Target, a YdhG-like domain-containing protein from Actinomycetes: MAAKTQPTDVDPAAYCAGLPTARRREEGARLLALFGEATGAEAVIWGPSIVGYGEDPSPTPGGDTWPRVGFSPRKASISLYGLQGVPGAEEVLARLGKHRLGAGCVYVNGLADVDEEVLAALVALAWRHGEG

Starting nanobody: QVQLQESGGGLVQAGGSLRLSCAASGTDVSTNTMGWYRQAPGKEREFVATIFRKGYTDYADSVKGRFTISRDNAKNTVYLQMNSLKPEDTAVYYCAVVERPGPGSYRVKRYWGQGTQVTVSS

Here is the predicted structure of the unmutated complex.
Amino acid sequence: MAAKTQPTDVDPAAYCAGLPTARRREEGARLLALFGEATGAEAVIWGPSIVGYGEDPSPTPGGDTWPRVGFSPRKASISLYGLQGVPGAEEVLARLGKHRLGAGCVYVNGLADVDEEVLAALVALAWRHGEG
Amino acid sequence: QVQLQESGGGLVQAGGSLRLSCAASGTDVSTNTMGWYRQAPGKEREFVATIFRKGYTDYADSVKGRFTISRDNAKNTVYLQMNSLKPEDTAVYYCAVVERPGPGSYRVKRYWGQGTQVTVSS
Repeated sequence: MAAKTQPTDVDPAAYCAGLPTARRREEGARLLALFGEATGAEAVIWGPSIVGYGEDPSPTPGGDTWPRVGFSPRKASISLYGLQGVPGAEEVLARLGKHRLGAGCVYVNGLADVDEEVLAALVALAWRHGEG
Repeated sequence: QVQLQESGGGLVQAGGSLRLSCAASGTDVSTNTMGWYRQAPGKEREFVATIFRKGYTDYADSVKGRFTISRDNAKNTVYLQMNSLKPEDTAVYYCAVVERPGPGSYRVKRYWGQGTQVTVSS
């Protein structure tokens, strides 16, 4: 259970191309490009379903790590990781479009509901804050 | 081959203005994300400004309200208008492009110019 979310050797393009619906496959490809542009980093698949960028210490015991930012396309929504708790993020989130906030996650139903350039700016902001 | 050539740097007194230019070749500024970064001696390169493909702009807090990023698609050139310059703005300024991946790839590529020196005297 505790070690389930770890970096893998899964090819991120192959992972996104294998998503169950055409909509999610297209959204995965768009998100790969968007997060890559915003971070300048390589995508890594973490656990079964997280496309992650960067690697920061996790608060969990055992010295585990967690991606700095990332996304996980799911059936009902897309989970966006690392985009809360960063100074300035609240103002950018207000312009993102339809979304829901969870504990440490942002959820969107699909990319049609959001302004993708606002999302890219939010990812870039979160990425830069993690460096400092 | 993607090439970025910065120009417009120089020596300016505090409170003054400069306009940096970044002429691009081998890539299209209208369809890629463009940005400016800077590096002062002994410090890491830091973000200054970004203009995204559809025109959304983002700035570092330290330059908001003083610096403006823009582009001229016909000249394939990106600009950084720097007003109200301070000595702490002294750095080498670098232009960057994040290029969309080619067919069959998801990986973006980032390219850097060689930089232009900006020196702000007190």

The site spans several target helices and the loop from G40 to A43. Initially, the binder's CDR2 lies against target E117, A120, A121 and R128, while CDR3 covers P12, A13, L32, G36 and E42. Both loops reach target E37. Numbering is sequential along each chain, not by an antibody scheme.

Every structure and outcome here is computed, with nothing measured in a lab. Each step alters the binder and is compared with the baseline, the best design so far.

## Step 1

Binder F52 packs on target E117, A120 and A121, while R53 and R107 form salt bridges with target E37 and E42. What do F52I, R53L and R107G do together?

The calculation disfavors them, and no reliable pose emerges. Losing two salt bridges to an acidic surface is a plausible cause.

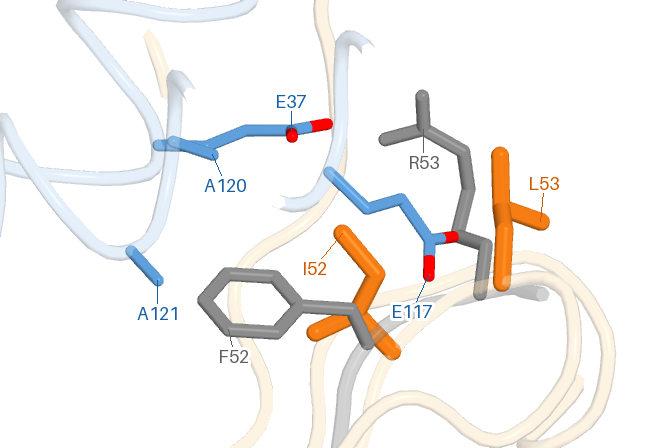
F52I and R53L overlaid on the baseline pose near E37, E117, A120 and A121, with old side chains gray, new ones orange and target residues blue. These views use one predicted model apiece and draw its polar contacts as dashes; a bond that most other predictions lack is treated as absent in the text.

## Step 2

Besides F52's contacts, binder K54 packs and hydrogen-bonds at target E117, and Y106 lies on target P12, A13, L32 and A43. How do F52L, K54F and Y106W fare?

They are strongly favored and become the baseline. The pose shifts: L52 rests on target A120, F54 covers E117 and A120, and W106 hydrogen-bonds to D11 while packing on P12, A13, E42 and A43. Binder T33 gains a hydrogen bond to target E37's backbone, though Y56 loses its bonds to R95 and E117. Broad rings may suit these alanine-rich patches, but no single substitution can be credited.

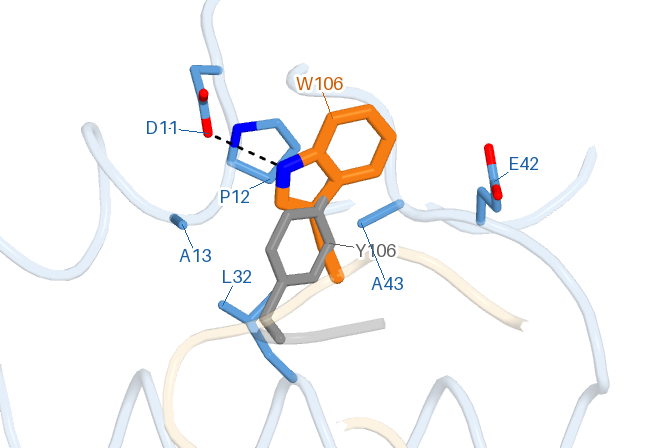
Y106W beside target D11, P12, A13, E42 and A43.

## Step 3

Binder S105 only grazes target L32 and A33. What follows from S105V?

The calculation strongly disfavors it and finds no dependable pose. Such faint contacts do not explain this; the loop's shape may rely on serine.

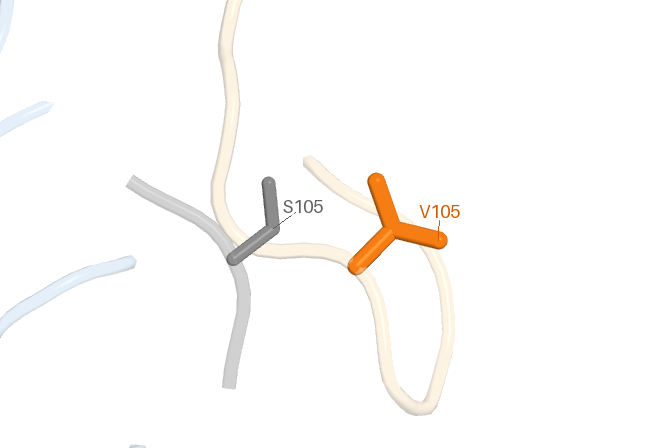
S105V overlaid on the baseline pose, with no target residue close enough to draw.

## Step 4

Binder P101 packs on target A33 and E37, and V108 on G36, G40 and A41. What about P101Q with V108R?

The pair is heavily disfavored, leaving the pose uncertain. Glutamine gives up proline's rigidity, and arginine may be too long for a spot so near the target's backbone.

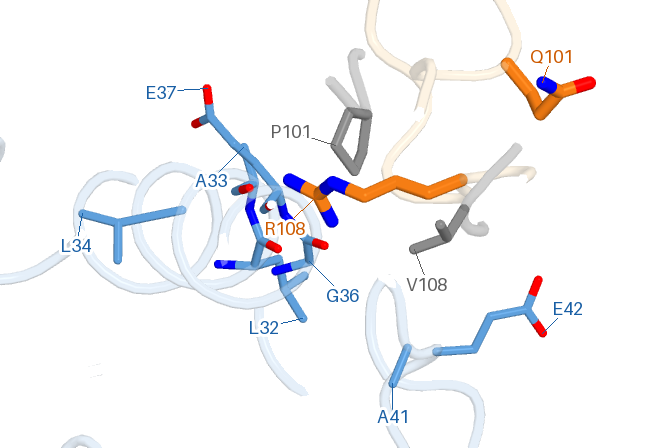
P101Q and V108R overlaid on the baseline pose near target A33, G36, E37 and A41.

## Step 5

Binder L52 touches target A120, D58 pairs with target R128, and S105 brushes the nearby surface at L32 and A33. How are L52R, D58N and S105T received?

They are strongly disfavored, with no trustworthy pose. Placing a charge against alanine or neutralizing R128's partner could each be costly, as could altering S105.

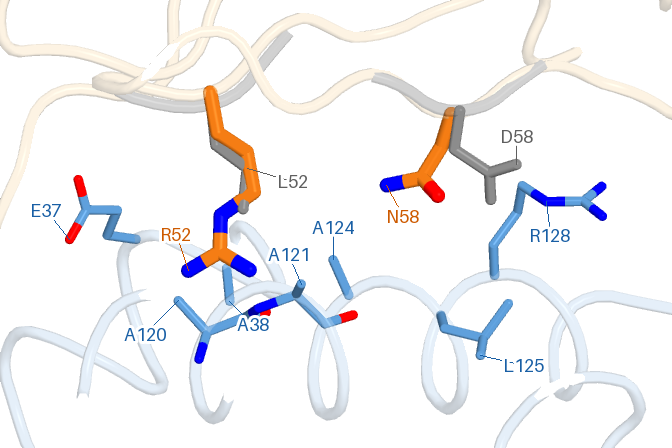
L52R and D58N overlaid on the baseline pose near target A120, A124 and R128.

## Step 6

Binder G102 makes no lasting contact with the target. Does G102S matter?

The calculation favors it, and it joins the baseline. S102 merely skims target A33, but binder G104 gains a backbone-to-backbone hydrogen bond with target A29. Serine, being less flexible than glycine, may settle the loop.

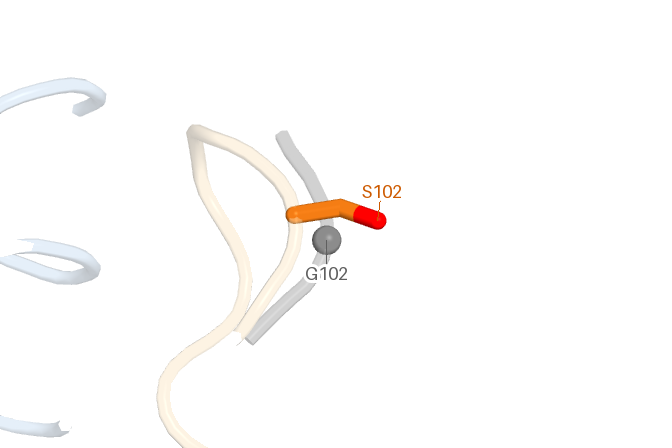
G102S, with no target residue close enough to draw.

## Step 7

Binder R53 pairs with target E37, F54 packs on E117, and W106 spans the patch around P12. What comes of R53S, F54N and W106Y?

The set is sharply disfavored. S53 hydrogen-bonds to target E37, N54 to E117's backbone and Y106 to D11. However, the salt bridge, the packing on E42 and binder T33's hydrogen bond disappear. Smaller polar groups apparently cannot replace the charge and surface lost.

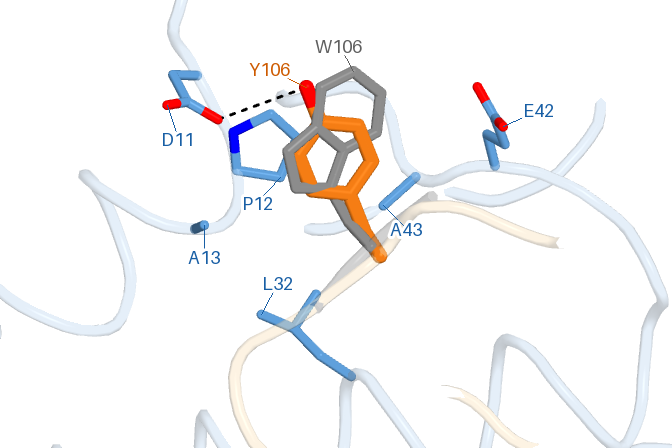
W106Y beside target D11, P12, A13 and A43.

## Step 8

Binder R100 packs against target E37. Where does R100Y lead?

It is disfavored by a wide margin, and the pose becomes unreliable. A flexible, positive side chain probably suits this glutamate better than a neutral ring.

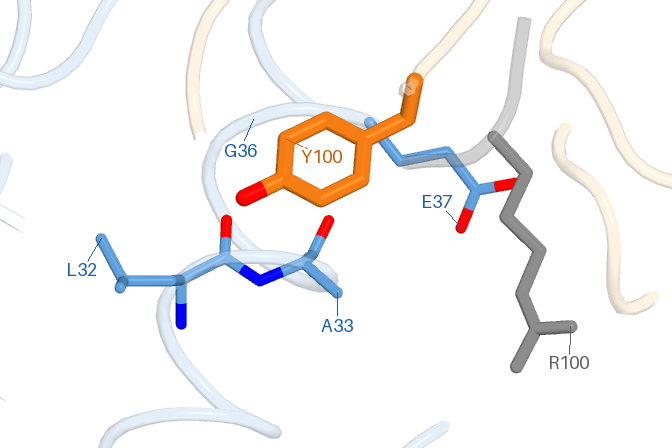
R100Y near target A33, G36 and E37.

## Step 9

Binder Y56 rests on target A121, P103 packs on target A29, and G104 bonds to A29's backbone. What is the effect of Y56D, P103V and G104S?

The calculation strongly disfavors the trio and yields no convincing pose. Aspartate offers alanine little packing surface, and replacing proline and glycine may reshape the CDR3 turn.

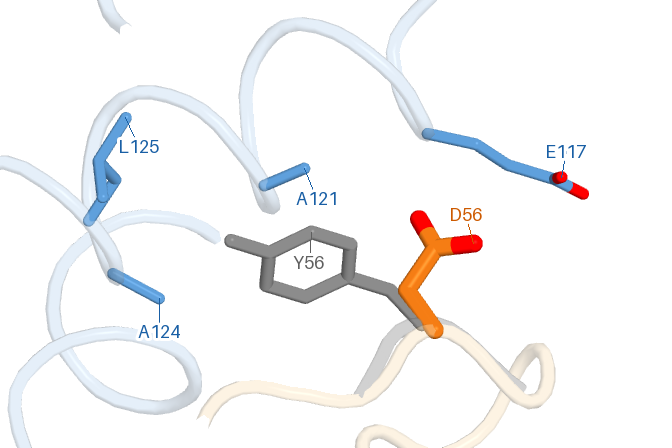
Y56D overlaid on the baseline pose near target E117, A121 and A124.

## Step 10

Binder W106 hydrogen-bonds to target D11 and packs on P12, A13, E42 and A43. How does W106M compare?

It is heavily disfavored. Methionine packs only on target A13 and L32, while binder P101 loses contact with E37 and G104 loses its bond to A29. A broad ring that donates a hydrogen bond seems to anchor the whole loop.

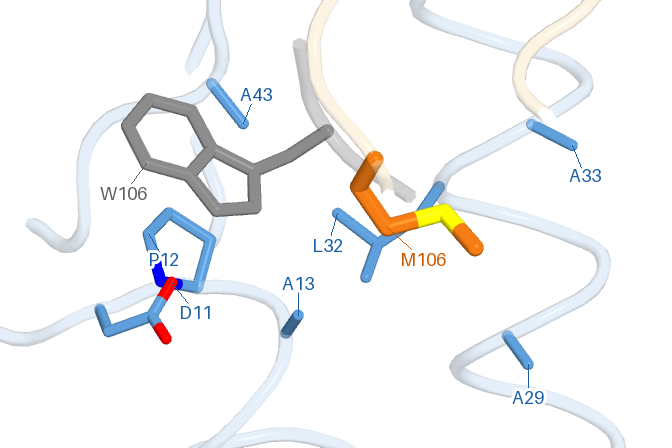
W106M among target D11, P12, A13 and L32.

## Step 11

Binder Y59 lightly touches target R128, and R110 grazes T39 and G40. What do Y59E and R110K bring?

The pair is favored by the calculation and carried into the baseline. E59 and K110 remain peripheral, just brushing target R128 and G40 respectively. Negative charge near R128 might help, but the contacts do not explain the gain or separate the two substitutions.

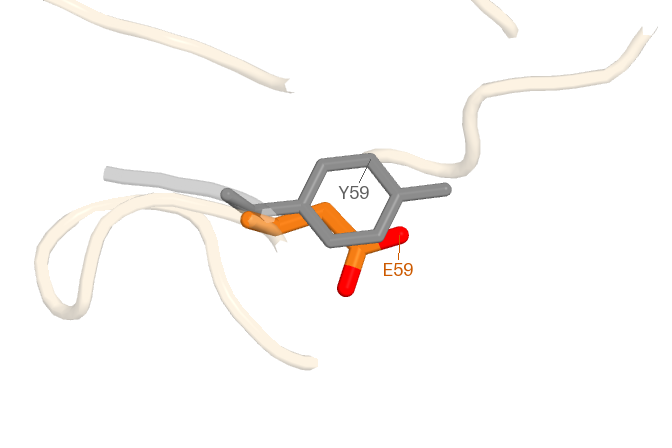
Y59E, with no target residue close enough to draw.

## Step 12

Binder L52 now packs on target A120 and A124, and G104 still bonds to A29. What happens with L52I and G104L?

The calculation disfavors them strongly. I52 keeps only target A120, and L104 makes no stable contact. Binder W106 picks up target L32 but loses its D11 bond, and P101 leaves A33 and E37. These spreading losses suggest that the turn needs glycine, though isoleucine may share the blame.

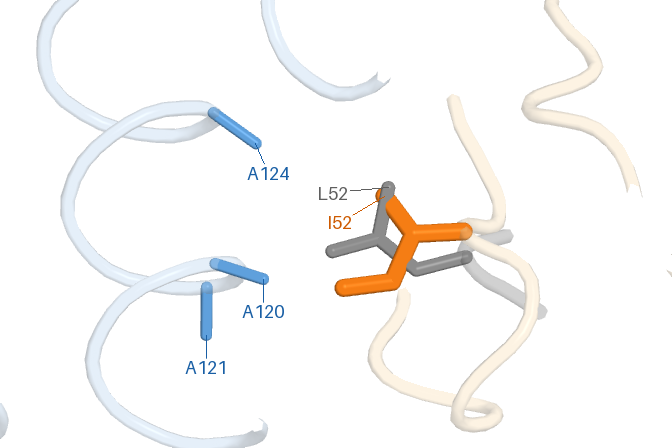
L52I beside target A120, A121 and A124.

## Step 13

Binder V98 packs on target E37 and G40, while R100 and R107 now form salt bridges with E37 and E42 respectively. How do V98Q, R100T and R107E turn out?

They are strongly disfavored. Q98 hydrogen-bonds to target E37's backbone, but T100 scarcely reaches E37, E107 has no steady partner, and binder V108 loses a backbone bond to E42. The new hydrogen bond probably cannot offset two lost salt bridges and a negative charge near E42.

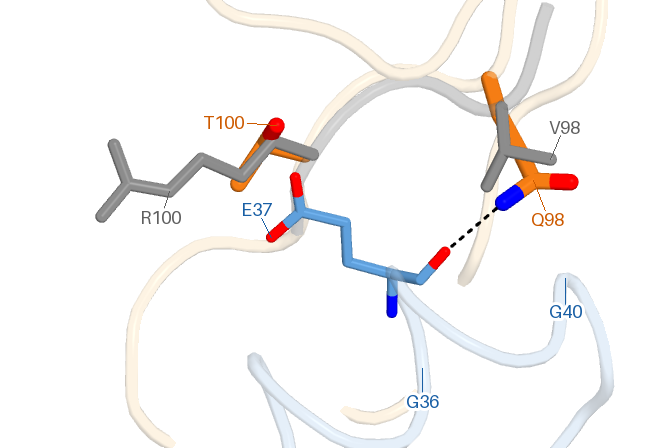
V98Q and R100T near target G36, E37 and G40.

## Step 14

Binder L52 sits on target A120 and A124, and R107 pairs with target E42. What results from L52F and R107Y?

This combination is heavily disfavored, with no credible pose. Phenylalanine was accommodated at 52 in the starting design, so the lost salt bridge is a likely cause, although the ring may fit the shifted pose less well.

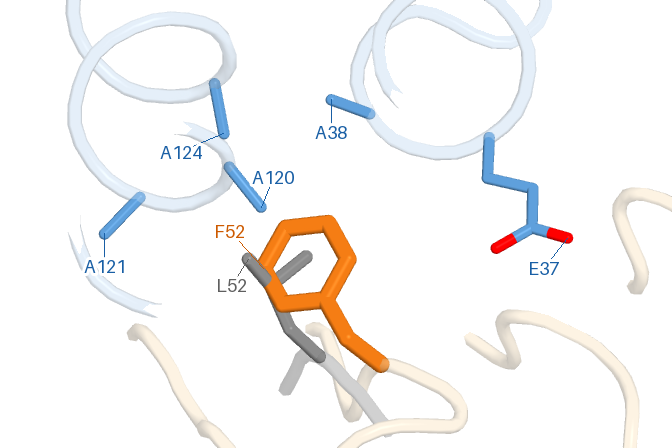
L52F near target A120, A121 and A124.

## Step 15

Binder F54 covers target E117 and A120. What does F54R change?

The calculation strongly disfavors it. R54 forms a salt bridge with target D115 and still packs on E117, but leaves A120. Binder T33 rearranges its bonds to target E37, and R53 stops packing there. Nonpolar coverage seems worth more here than an extra charge pair.

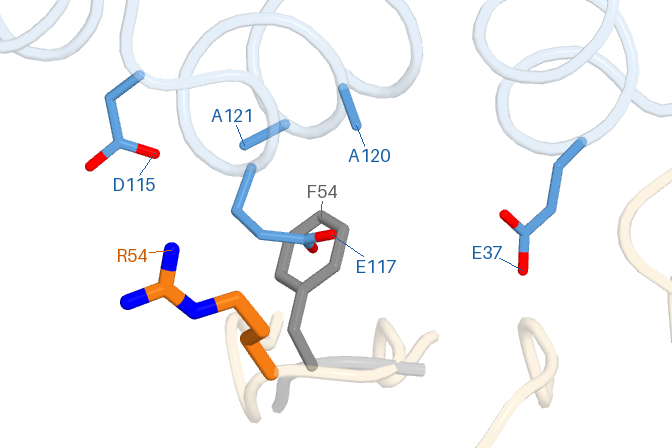
F54R beside target D115, E117 and A120.

## Step 16

Binder Y56 packs on target A121, and S105 lies at the edge of L32 and A33. How do Y56K and S105N do?

They are disfavored by a large margin, and no clear pose forms. Lysine removes a ring and may bring positive charge near target R95, but S105 has already proved sensitive on its own.

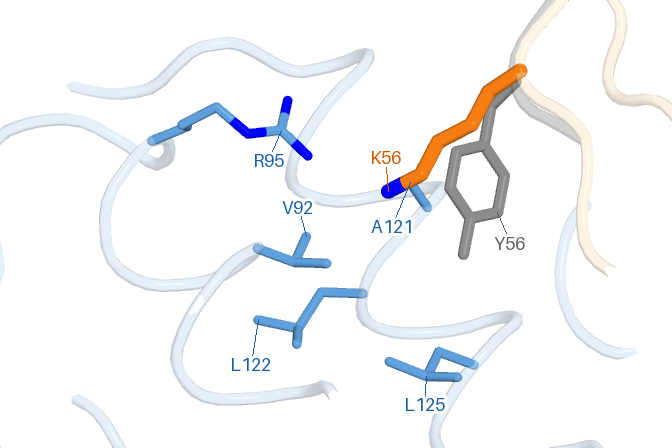
Y56K overlaid on the baseline pose near target R95, A121 and L125.

## Step 17

Binder V108 packs on target G36, G40, A41 and E42, and its backbone bonds to E42. What does V108K do?

It is strongly disfavored by the calculation, and the pose is no longer dependable. Despite the nearby glutamates, this spot appears to suit a compact nonpolar side chain, consistent with the earlier variant containing V108R.

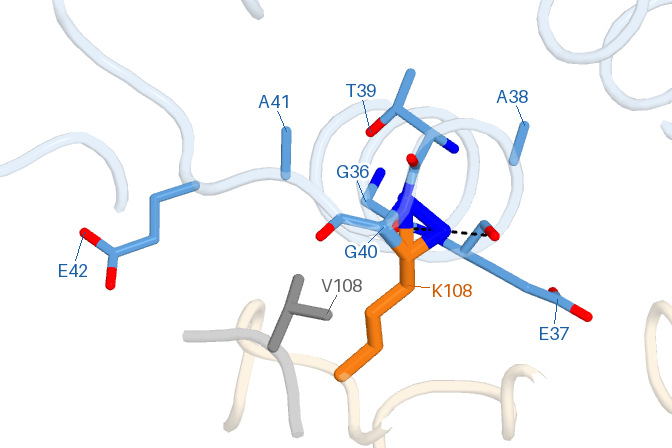
V108K near target G36, E37, G40, A41 and E42.

## What the target wants

The best design is the baseline from step 11, carrying F52L, K54F, Y59E, G102S, Y106W and R110K. The calculation strongly favors it over the start and predicts its interface with confidence.

Final sequence: QVQLQESGGGLVQAGGSLRLSCAASGTDVSTNTMGWYRQAPGKEREFVATILRFGYTDEADSVKGRFTISRDNAKNTVYLQMNSLKPEDTAVYYCAVVERPSPGSWRVKKYWGQGTQVTVSS

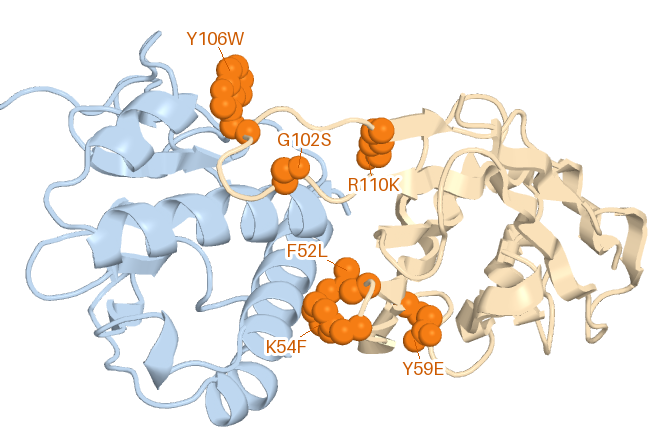
The final complex, with the target pale blue, the binder pale orange and the side chains that differ from the start as orange spheres.

The predictions favor nonpolar packing bordered by matched charges. Binder L52, F54 and Y56 cover target A120, A121 and A124, W106 covers P12 and A13 while bonding to D11, and compact V108 fits against G36 and the G40 loop. Binder arginines 53 and 100 pair with target E37, R107 with E42, and D58 with R128. The binder's P101-S102-P103-G104-S105 turn appears to need its small or rigid residues to follow the target helix at A29 and A33.

Single substitutions argue against arginine at binder position 54, tyrosine at 100, valine at 105, methionine at 106 and lysine at 108. Evidence for the other positions comes mostly from combined substitutions, and suggests avoiding lost salt bridges, charges on the alanine-rich patch and bulk in the turn.